# Side-chain recognition in a minibinder against a bacterial toxin

The target was the toxin component of a bacterial toxin-antitoxin system, or possibly one domain of it. Its site was a broad surface of strands, helices and loops, where hydrophobic patches lay among charged side chains.

Target sequence: MKQKYFDWSEEKNNLLKKERNISFEEVLLAISEGHILDILSHPRKERYPGQKIFVIEIEEYAYLVPFIEDKEKIFLKTIIPSRKATKKYIVERRRS

Starting minibinder, 91 residues: QNREGLSPEARELLEFLEAQGGVLQKPPKNRRRFLRLLRLARAGRYRYRRRRPEEYETPEQVAQILKEANPSDELLSPEFQAWIFRWNFEQ

Predicted complex (target, then binder):
Amino acid sequence: MKQKYFDWSEEKNNLLKKERNISFEEVLLAISEGHILDILSHPRKERYPGQKIFVIEIEEYAYLVPFIEDKEKIFLKTIIPSRKATKKYIVERRRS
Amino acid sequence: QNREGLSPEARELLEFLEAQGGVLQKPPKNRRRFLRLLRLARAGRYRYRRRRPEEYETPEQVAQILKEANPSDELLSPEFQAWIFRWNFEQ
């Protein structure tokens, strides 16, 4: 069975911590707590098969976490807060 | 080796992460530090307070976030950035 690693740039993670008060460790914790709201695949996946986005809930807000996936690992690129994702996956789901 | 430094709770967390899509839970560079951070986060000690995501979700801030990289990091391709931007801001 294949296993994959989570990985990221430590320099990017430090910048996210310093500038935005968020980290890849929190993303992993959110995943471990079952807070993946969705995984988006590139619409041109035949051309960009490894480009995907986690939609992650942290503290009742949604974040987009772009990543590159290959056979061996999931490399997290950045963390982006998203009002659209918050409305779509958290606010609107609670009304149904 | 690294399992000897793990509490039962940290081991459980790693097993859960492994189950969430077949992803290996090997920390990138500093396994001991990563596991300590997971333990502190589970205990509520490693949570960023006073987050204001609304201040960082404007098109200008997202464009800035997408461009941020260090010299040792591969940039998000322009096409990947365009996809993120379209998804997030276009109707």

All structures and outcomes were computed rather than measured, with each effect judged by comparing predicted interfaces. Every design was built on the baseline, the best design up to that point, and compared with it. Edits always refer to binder residues.

## L17V, D73G and E74P

The affinity of the L17V, D73G and E74P design was estimated to be higher than that of the start. In helix 1, valine met target S32 where leucine had met target I31. In a loop, glycine gave up the aspartate's contact with target S9, while proline kept a backbone hydrogen bond to target K77 and added packing against target I68 and F75. A nonpolar ring plausibly suited these strand residues better than glutamate, although its contribution was not isolated. All three edits entered the baseline.

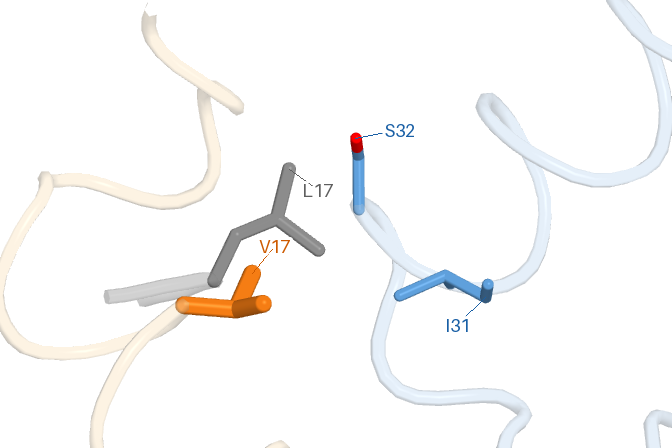
L17V beside target I31 and S32, with the old binder laid onto the new pose, the old side chain gray, the new one orange and target residues blue. Dashes in these pictures mark polar contacts in a single prediction; the discussion ignores those that don't recur across predictions.

## S77A, W87Y and N88Q

With S77A, W87Y and N88Q, binding was expected to decrease. Alanine retained the backbone hydrogen bond to target Q51 and added contact with target Y48. In helix 4, tyrosine still lay against target L40, L64 and K84 but lacked tryptophan's reach to A85 and Y89. The adjacent glutamine kept a hydrogen bond to target S82 and exchanged packing against target L64 for a bond to the backbone of target P81. These mixed changes identified no single cause, and none was retained.

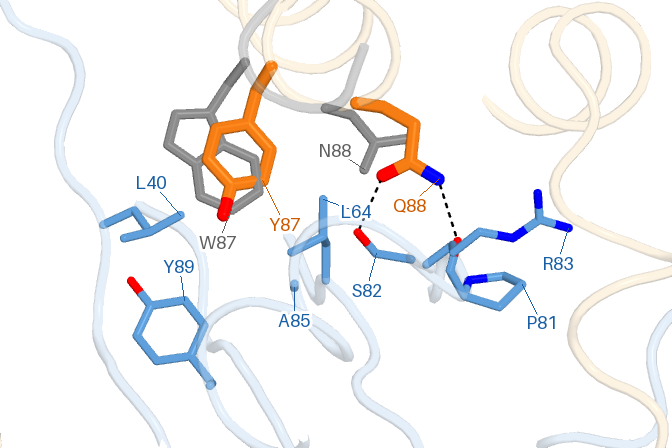
W87Y and N88Q among target L40, L64, P81, S82, A85 and Y89.

## L13M, Y56I and W87D

The complex bearing L13M, Y56I and W87D was predicted to be far looser, and its pose was uncertain. In the baseline, binder L13 rested against target I36, I39 and F54, while binder Y56 hydrogen-bonded to the backbone of target E19. Isoleucine had no side-chain donor for that bond, and aspartate at binder position 87 would have brought a charge toward target L40 and L64. Either could have been costly. The baseline stood.

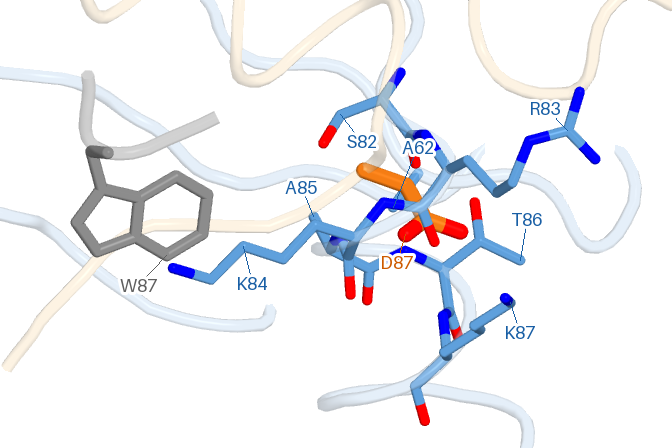
W87D laid onto the baseline pose, near target S82, K84 and A85.

## F16H, R51T and G73N

For F16H, R51T and G73N, the model expected binding to fall sharply. Binder R51 had formed salt bridges from its loop to target E26 and E59, plus a hydrogen bond to the backbone of target N21. The short, neutral threonine made none of these. Histidine gained a hydrogen bond to the backbone of target M1, and asparagine one to target K77, but the lost charge pairing probably outweighed them. The edits were dropped.

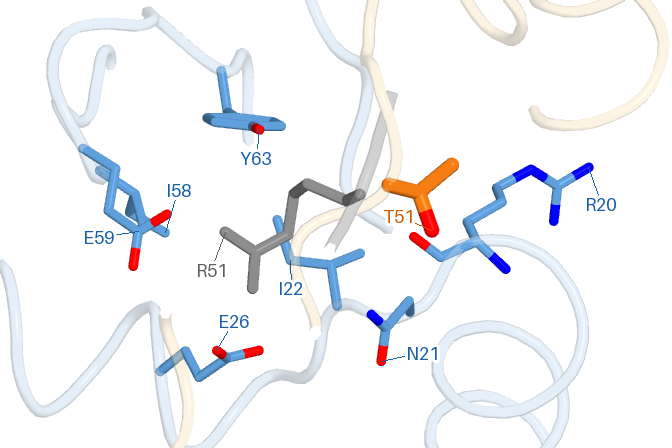
R51T near target N21, E26 and E59.

## E68S and W87F

Incorporating E68S and W87F was predicted to reduce affinity greatly. In helix 3, serine replaced a salt bridge to target K12 with a hydrogen bond, and removed a negative charge near target E19. Phenylalanine preserved contact with target L40 and L64 and the backbone bond to target K84, but lost tryptophan's packing against target K84, A85 and Y89. The contacts did not clearly explain so large a decline, and neither edit was kept.

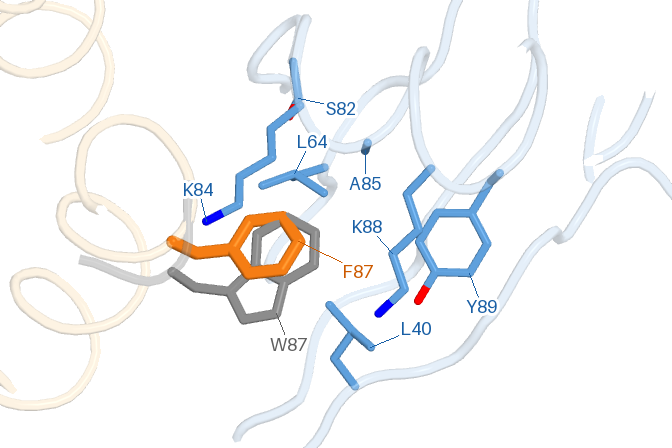
W87F among target L40, L64, K84, A85 and Y89.

## E54D, S72N and L75V

In the model, E54D, S72N and L75V left the binder about as good at binding as before. All three lay in loops, at positions with little hold on the target. Residue 54 of the binder had no stable partner as either acid, and valine, like leucine, only grazed target I68. Asparagine added a hydrogen bond to target E11 and a backbone bond to target K77, without net benefit to the design. The baseline was unchanged.

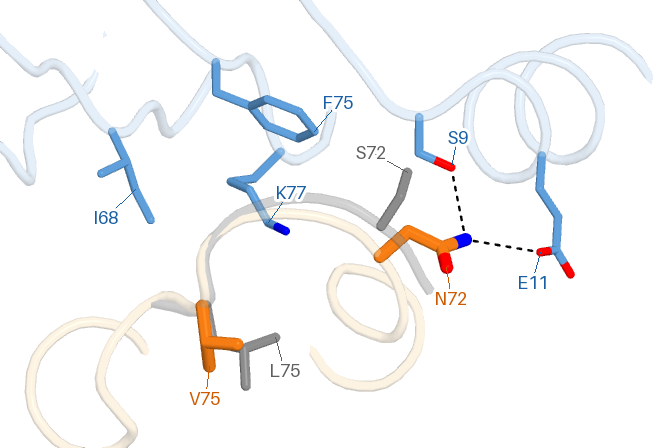
S72N and L75V near target E11, I68, F75 and K77.

## E57Q and F80Y

Affinity with E57Q and F80Y was estimated to be far below the baseline's, and the binder could not be placed reliably. Binder E57 had hydrogen-bonded to target Y61 and the backbone of target R83. Binder F80, in helix 4, had nestled among target H42, Y48, Q51, K52 and I53. An added hydroxyl may have crowded that pocket, or the neutral amide may have been a poorer acceptor than glutamate. Both edits were discarded.

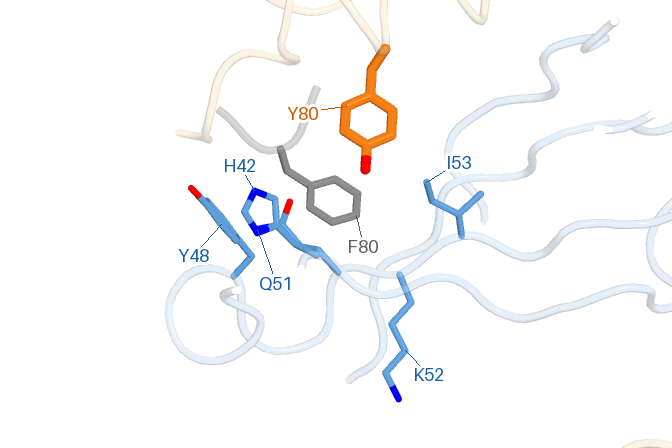
F80Y laid onto the baseline pose, among target H42, Y48, Q51, K52 and I53.

## V17A, E79R and E90R

Once V17A, E79R and E90R were introduced, binding was expected to decrease steeply. No dependable pose emerged. Previously, binder V17 had touched target S32, binder E79 had hydrogen-bonded to target Y48, and the backbone of binder E90 had bonded to target K84. Two charge reversals near target regions containing lysine and arginine might have caused repulsion, though lost valine packing could also have mattered. None was carried forward.

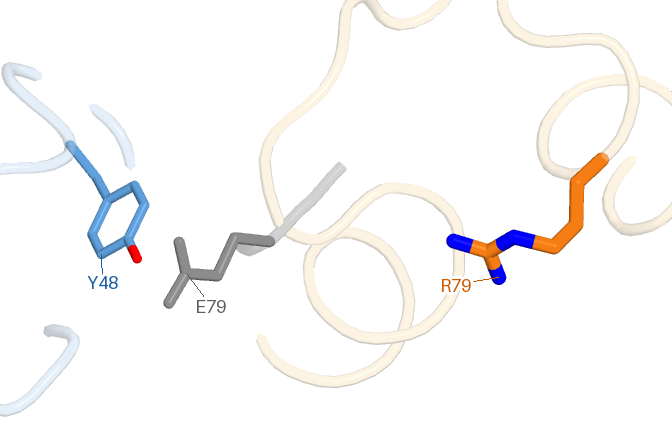
E79R laid onto the baseline pose, beside target Y48.

## L37K and G73W

The modelled complex with L37K and G73W was likely looser than the baseline's. Leucine in helix 2 had leaned against target E25, whereas lysine found no lasting contact despite its complementary charge. Tryptophan merely brushed target F75 and K77, as glycine had. The design seemed to surrender packing and add bulk that the target did not engage, and it was set aside.

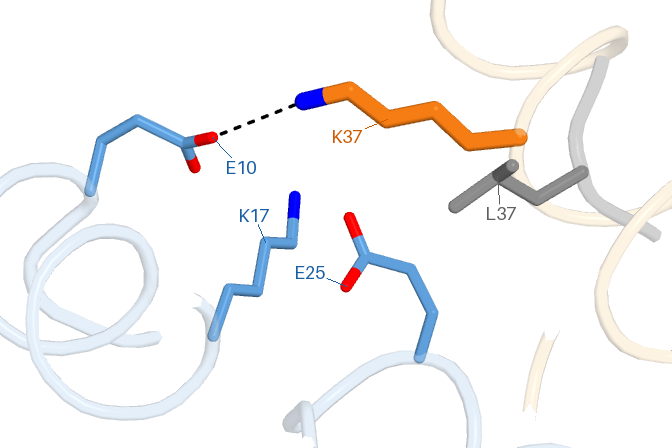
L37K near target E10, K17 and E25, with the old binder laid onto the new pose.

## Q25I, K26A and Y48N

For Q25I, K26A and Y48N, the model expected binding to rise. Binder position 25, previously without a stable partner, now packed against target F6 and formed a backbone-to-backbone hydrogen bond with it, while alanine relinquished lysine's contact with target Y5. In another loop, binder Y48 had lain against target E26, I58 and E59. Asparagine instead bonded to the backbone of target N21 and, through its own backbone, to target E59.

The new hydrogen bonds plausibly secured both loops, and the gain came even though binder E68 lost its salt bridge to target K12. This design became the baseline.

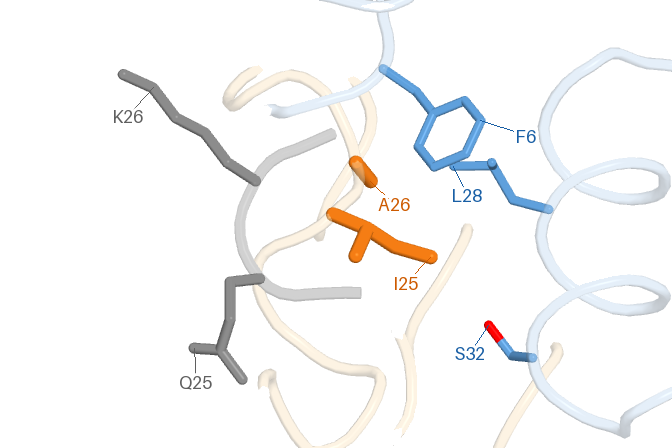
Q25I and K26A near target F6, L28 and S32, with the old binder laid onto the new pose.

## R33E, Y46K and P74I

Incorporating R33E, Y46K and P74I greatly reduced predicted affinity and left the pose unresolved. Binder R33, in helix 2, had formed a salt bridge with target E25 and a hydrogen bond with target S23. Glutamate would have faced a like charge in that acid, even if it eased repulsion from target K17. The design also replaced binder Y46, which bonded to target E26, and the proline lying against target I68 and F75. Any of these could have contributed, and all were rejected.

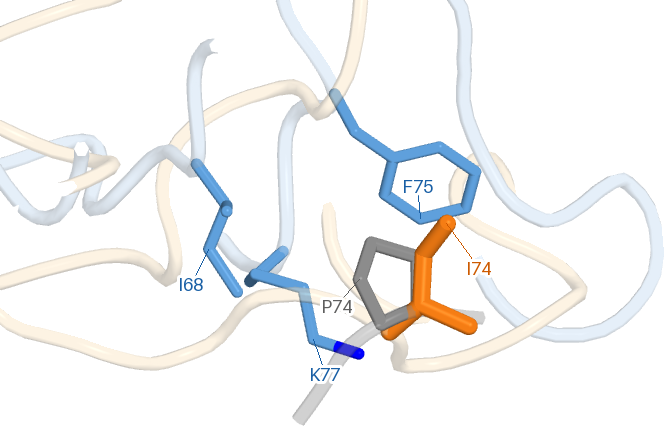
P74I laid onto the baseline pose, near target I68, F75 and K77.

## R42Y and L76D

In the model, R42Y and L76D appeared to make the binder much worse at binding, with no trustworthy pose. Binder R42 had only skimmed target E33, but binder L76 had fitted against target Q51, P66, I68 and K77. Placing a carboxylate on that partly hydrophobic patch would be expected to cost both packing and hydration, making L76D the likelier cause. The baseline remained.

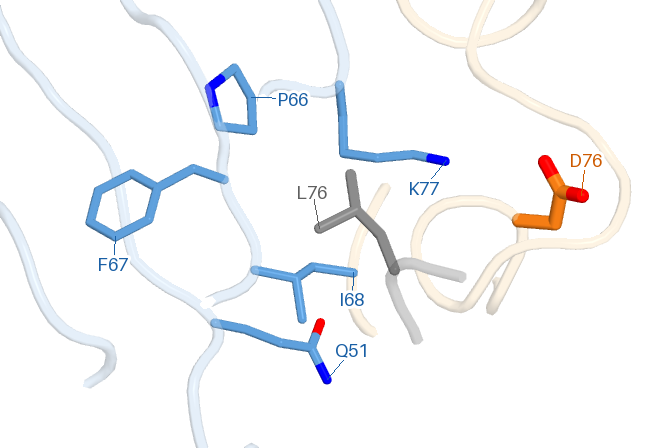
L76D laid onto the baseline pose, among target Q51, P66, I68 and K77.

## I25Q and W87Y

The affinity of the I25Q and W87Y design was estimated to exceed the baseline's. The restored glutamine packed against target Y5 and kept the backbone bond with target F6, which therefore did not require isoleucine. Tyrosine retained target L40 and L64 and the backbone bond to target K84, while giving up tryptophan's other packing. Elsewhere, binder S7 gained a hydrogen bond to target D38, and the backbone of binder G22 gained one to target S32.

Both edits joined the baseline. W87Y had now accompanied a predicted loss and a predicted gain, suggesting that the other edits or the surrounding sequence mattered.

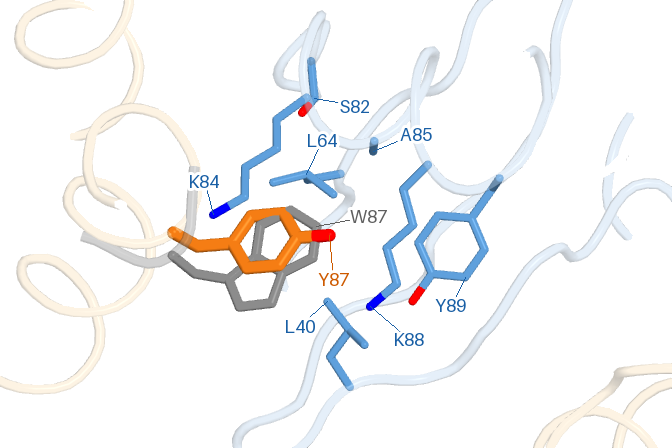
W87Y among target L40, L64, K84, A85 and Y89.

## P53V, E54V and F80T

With P53V, E54V and F80T, binding was expected to decrease substantially. Binder P53 had packed against target Y61 and Y63. Its replacement scarcely reached the latter, although binder V54 picked up the former. Threonine hydrogen-bonded to target H42 and Q51 but lost phenylalanine's contacts with target Y48, K52 and I53. The polar bonds probably could not compensate for an underfilled pocket and a disturbed loop. The edits were not kept.

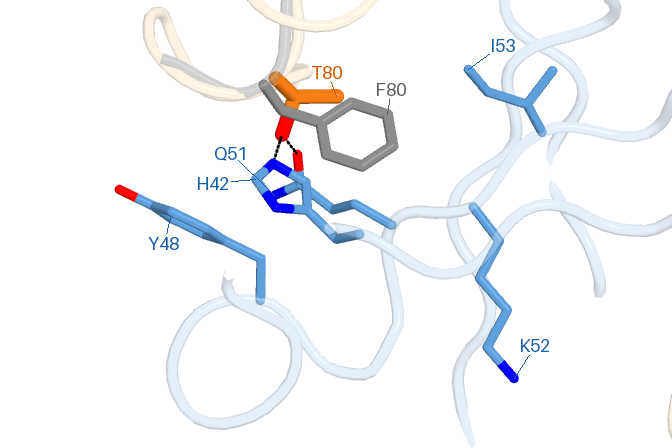
F80T among target H42, Y48, Q51, K52 and I53.

## E9I and N48Y

The complex bearing E9I and N48Y was computed to be far looser. In helix 1, binder E9 had touched target I39 and formed a salt bridge with target K52, whereas isoleucine made no persistent contact. Nearby binder L13 and L14 also lost some packing. Tyrosine lay against target I58 and E59 without asparagine's hydrogen bonds to target N21 and E59. Both positions thus lost polar interactions, a plausible reason for the decline, and the baseline stood.

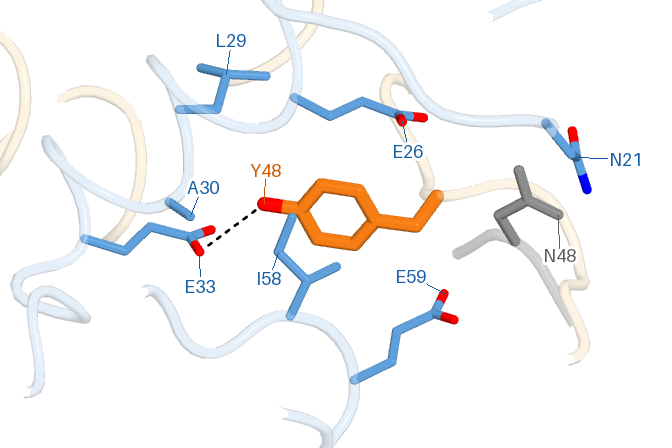
N48Y near target N21, E26, I58 and E59.

## N48S and L76R

For N48S and L76R, the model expected binding to fall by a wide margin. Serine preserved the backbone bond to target E59 but lost the bond to target N21. Arginine held none of leucine's contacts around target P66 and I68, and binder P74 parted from target F75. As with aspartate, a charge at binder position 76 seemed poorly accommodated, although neither substitution was tested alone. These edits were dropped.

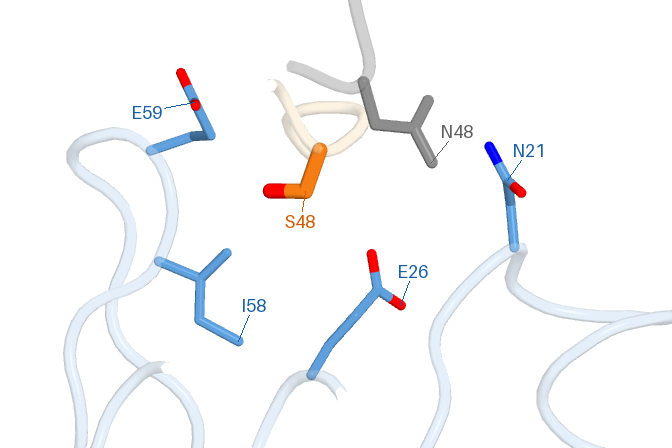
N48S near target N21, E26, I58 and E59.

## The best design and the target's preferences

The design that added I25Q and W87Y was best overall, with far better predicted binding than the start. Its net edits were L17V, K26A, Y48N, D73G, E74P and W87Y.

Final sequence: QNREGLSPEARELLEFVEAQGGVLQAPPKNRRRFLRLLRLARAGRYRNRRRRPEEYETPEQVAQILKEANPSGPLLSPEFQAWIFRYNFEQ

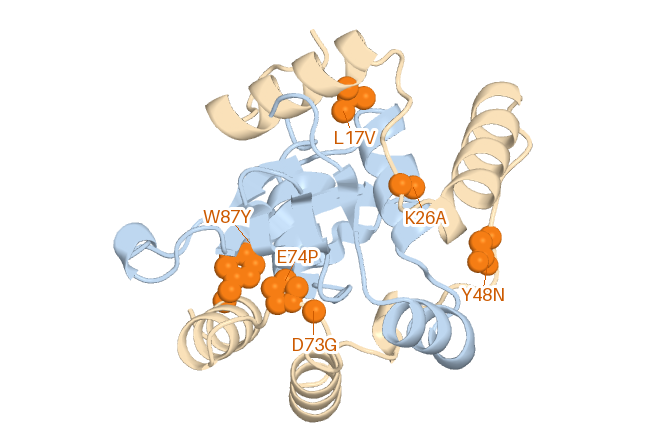
The whole final complex, with the target pale blue, the binder pale orange and side chains that differ from the start as orange spheres.

Because edits came in groups, preferences at single positions remained inferences. For packing, the predictions favored binder P74 and L76 over the strand surface around target I68, binder F80 in the pocket by target H42 and I53, and binder L13, L37 and P53 left in place. Binder position 87 accommodated tryptophan or tyrosine against target L40 and L64, but the phenylalanine design fared poorly despite contacts resembling tyrosine's.

Among polar residues, the predictions favored binder R33 and R51 opposite target acids, binder E9 opposite target K52, and hydrogen bonding from binder Y46, N48, Y56 and E57 and from the backbone at position 25. They disfavored designs that removed or reversed those charges, put a charge at binder position 76 or aspartate at 87, or replaced binder F80 with tyrosine or threonine.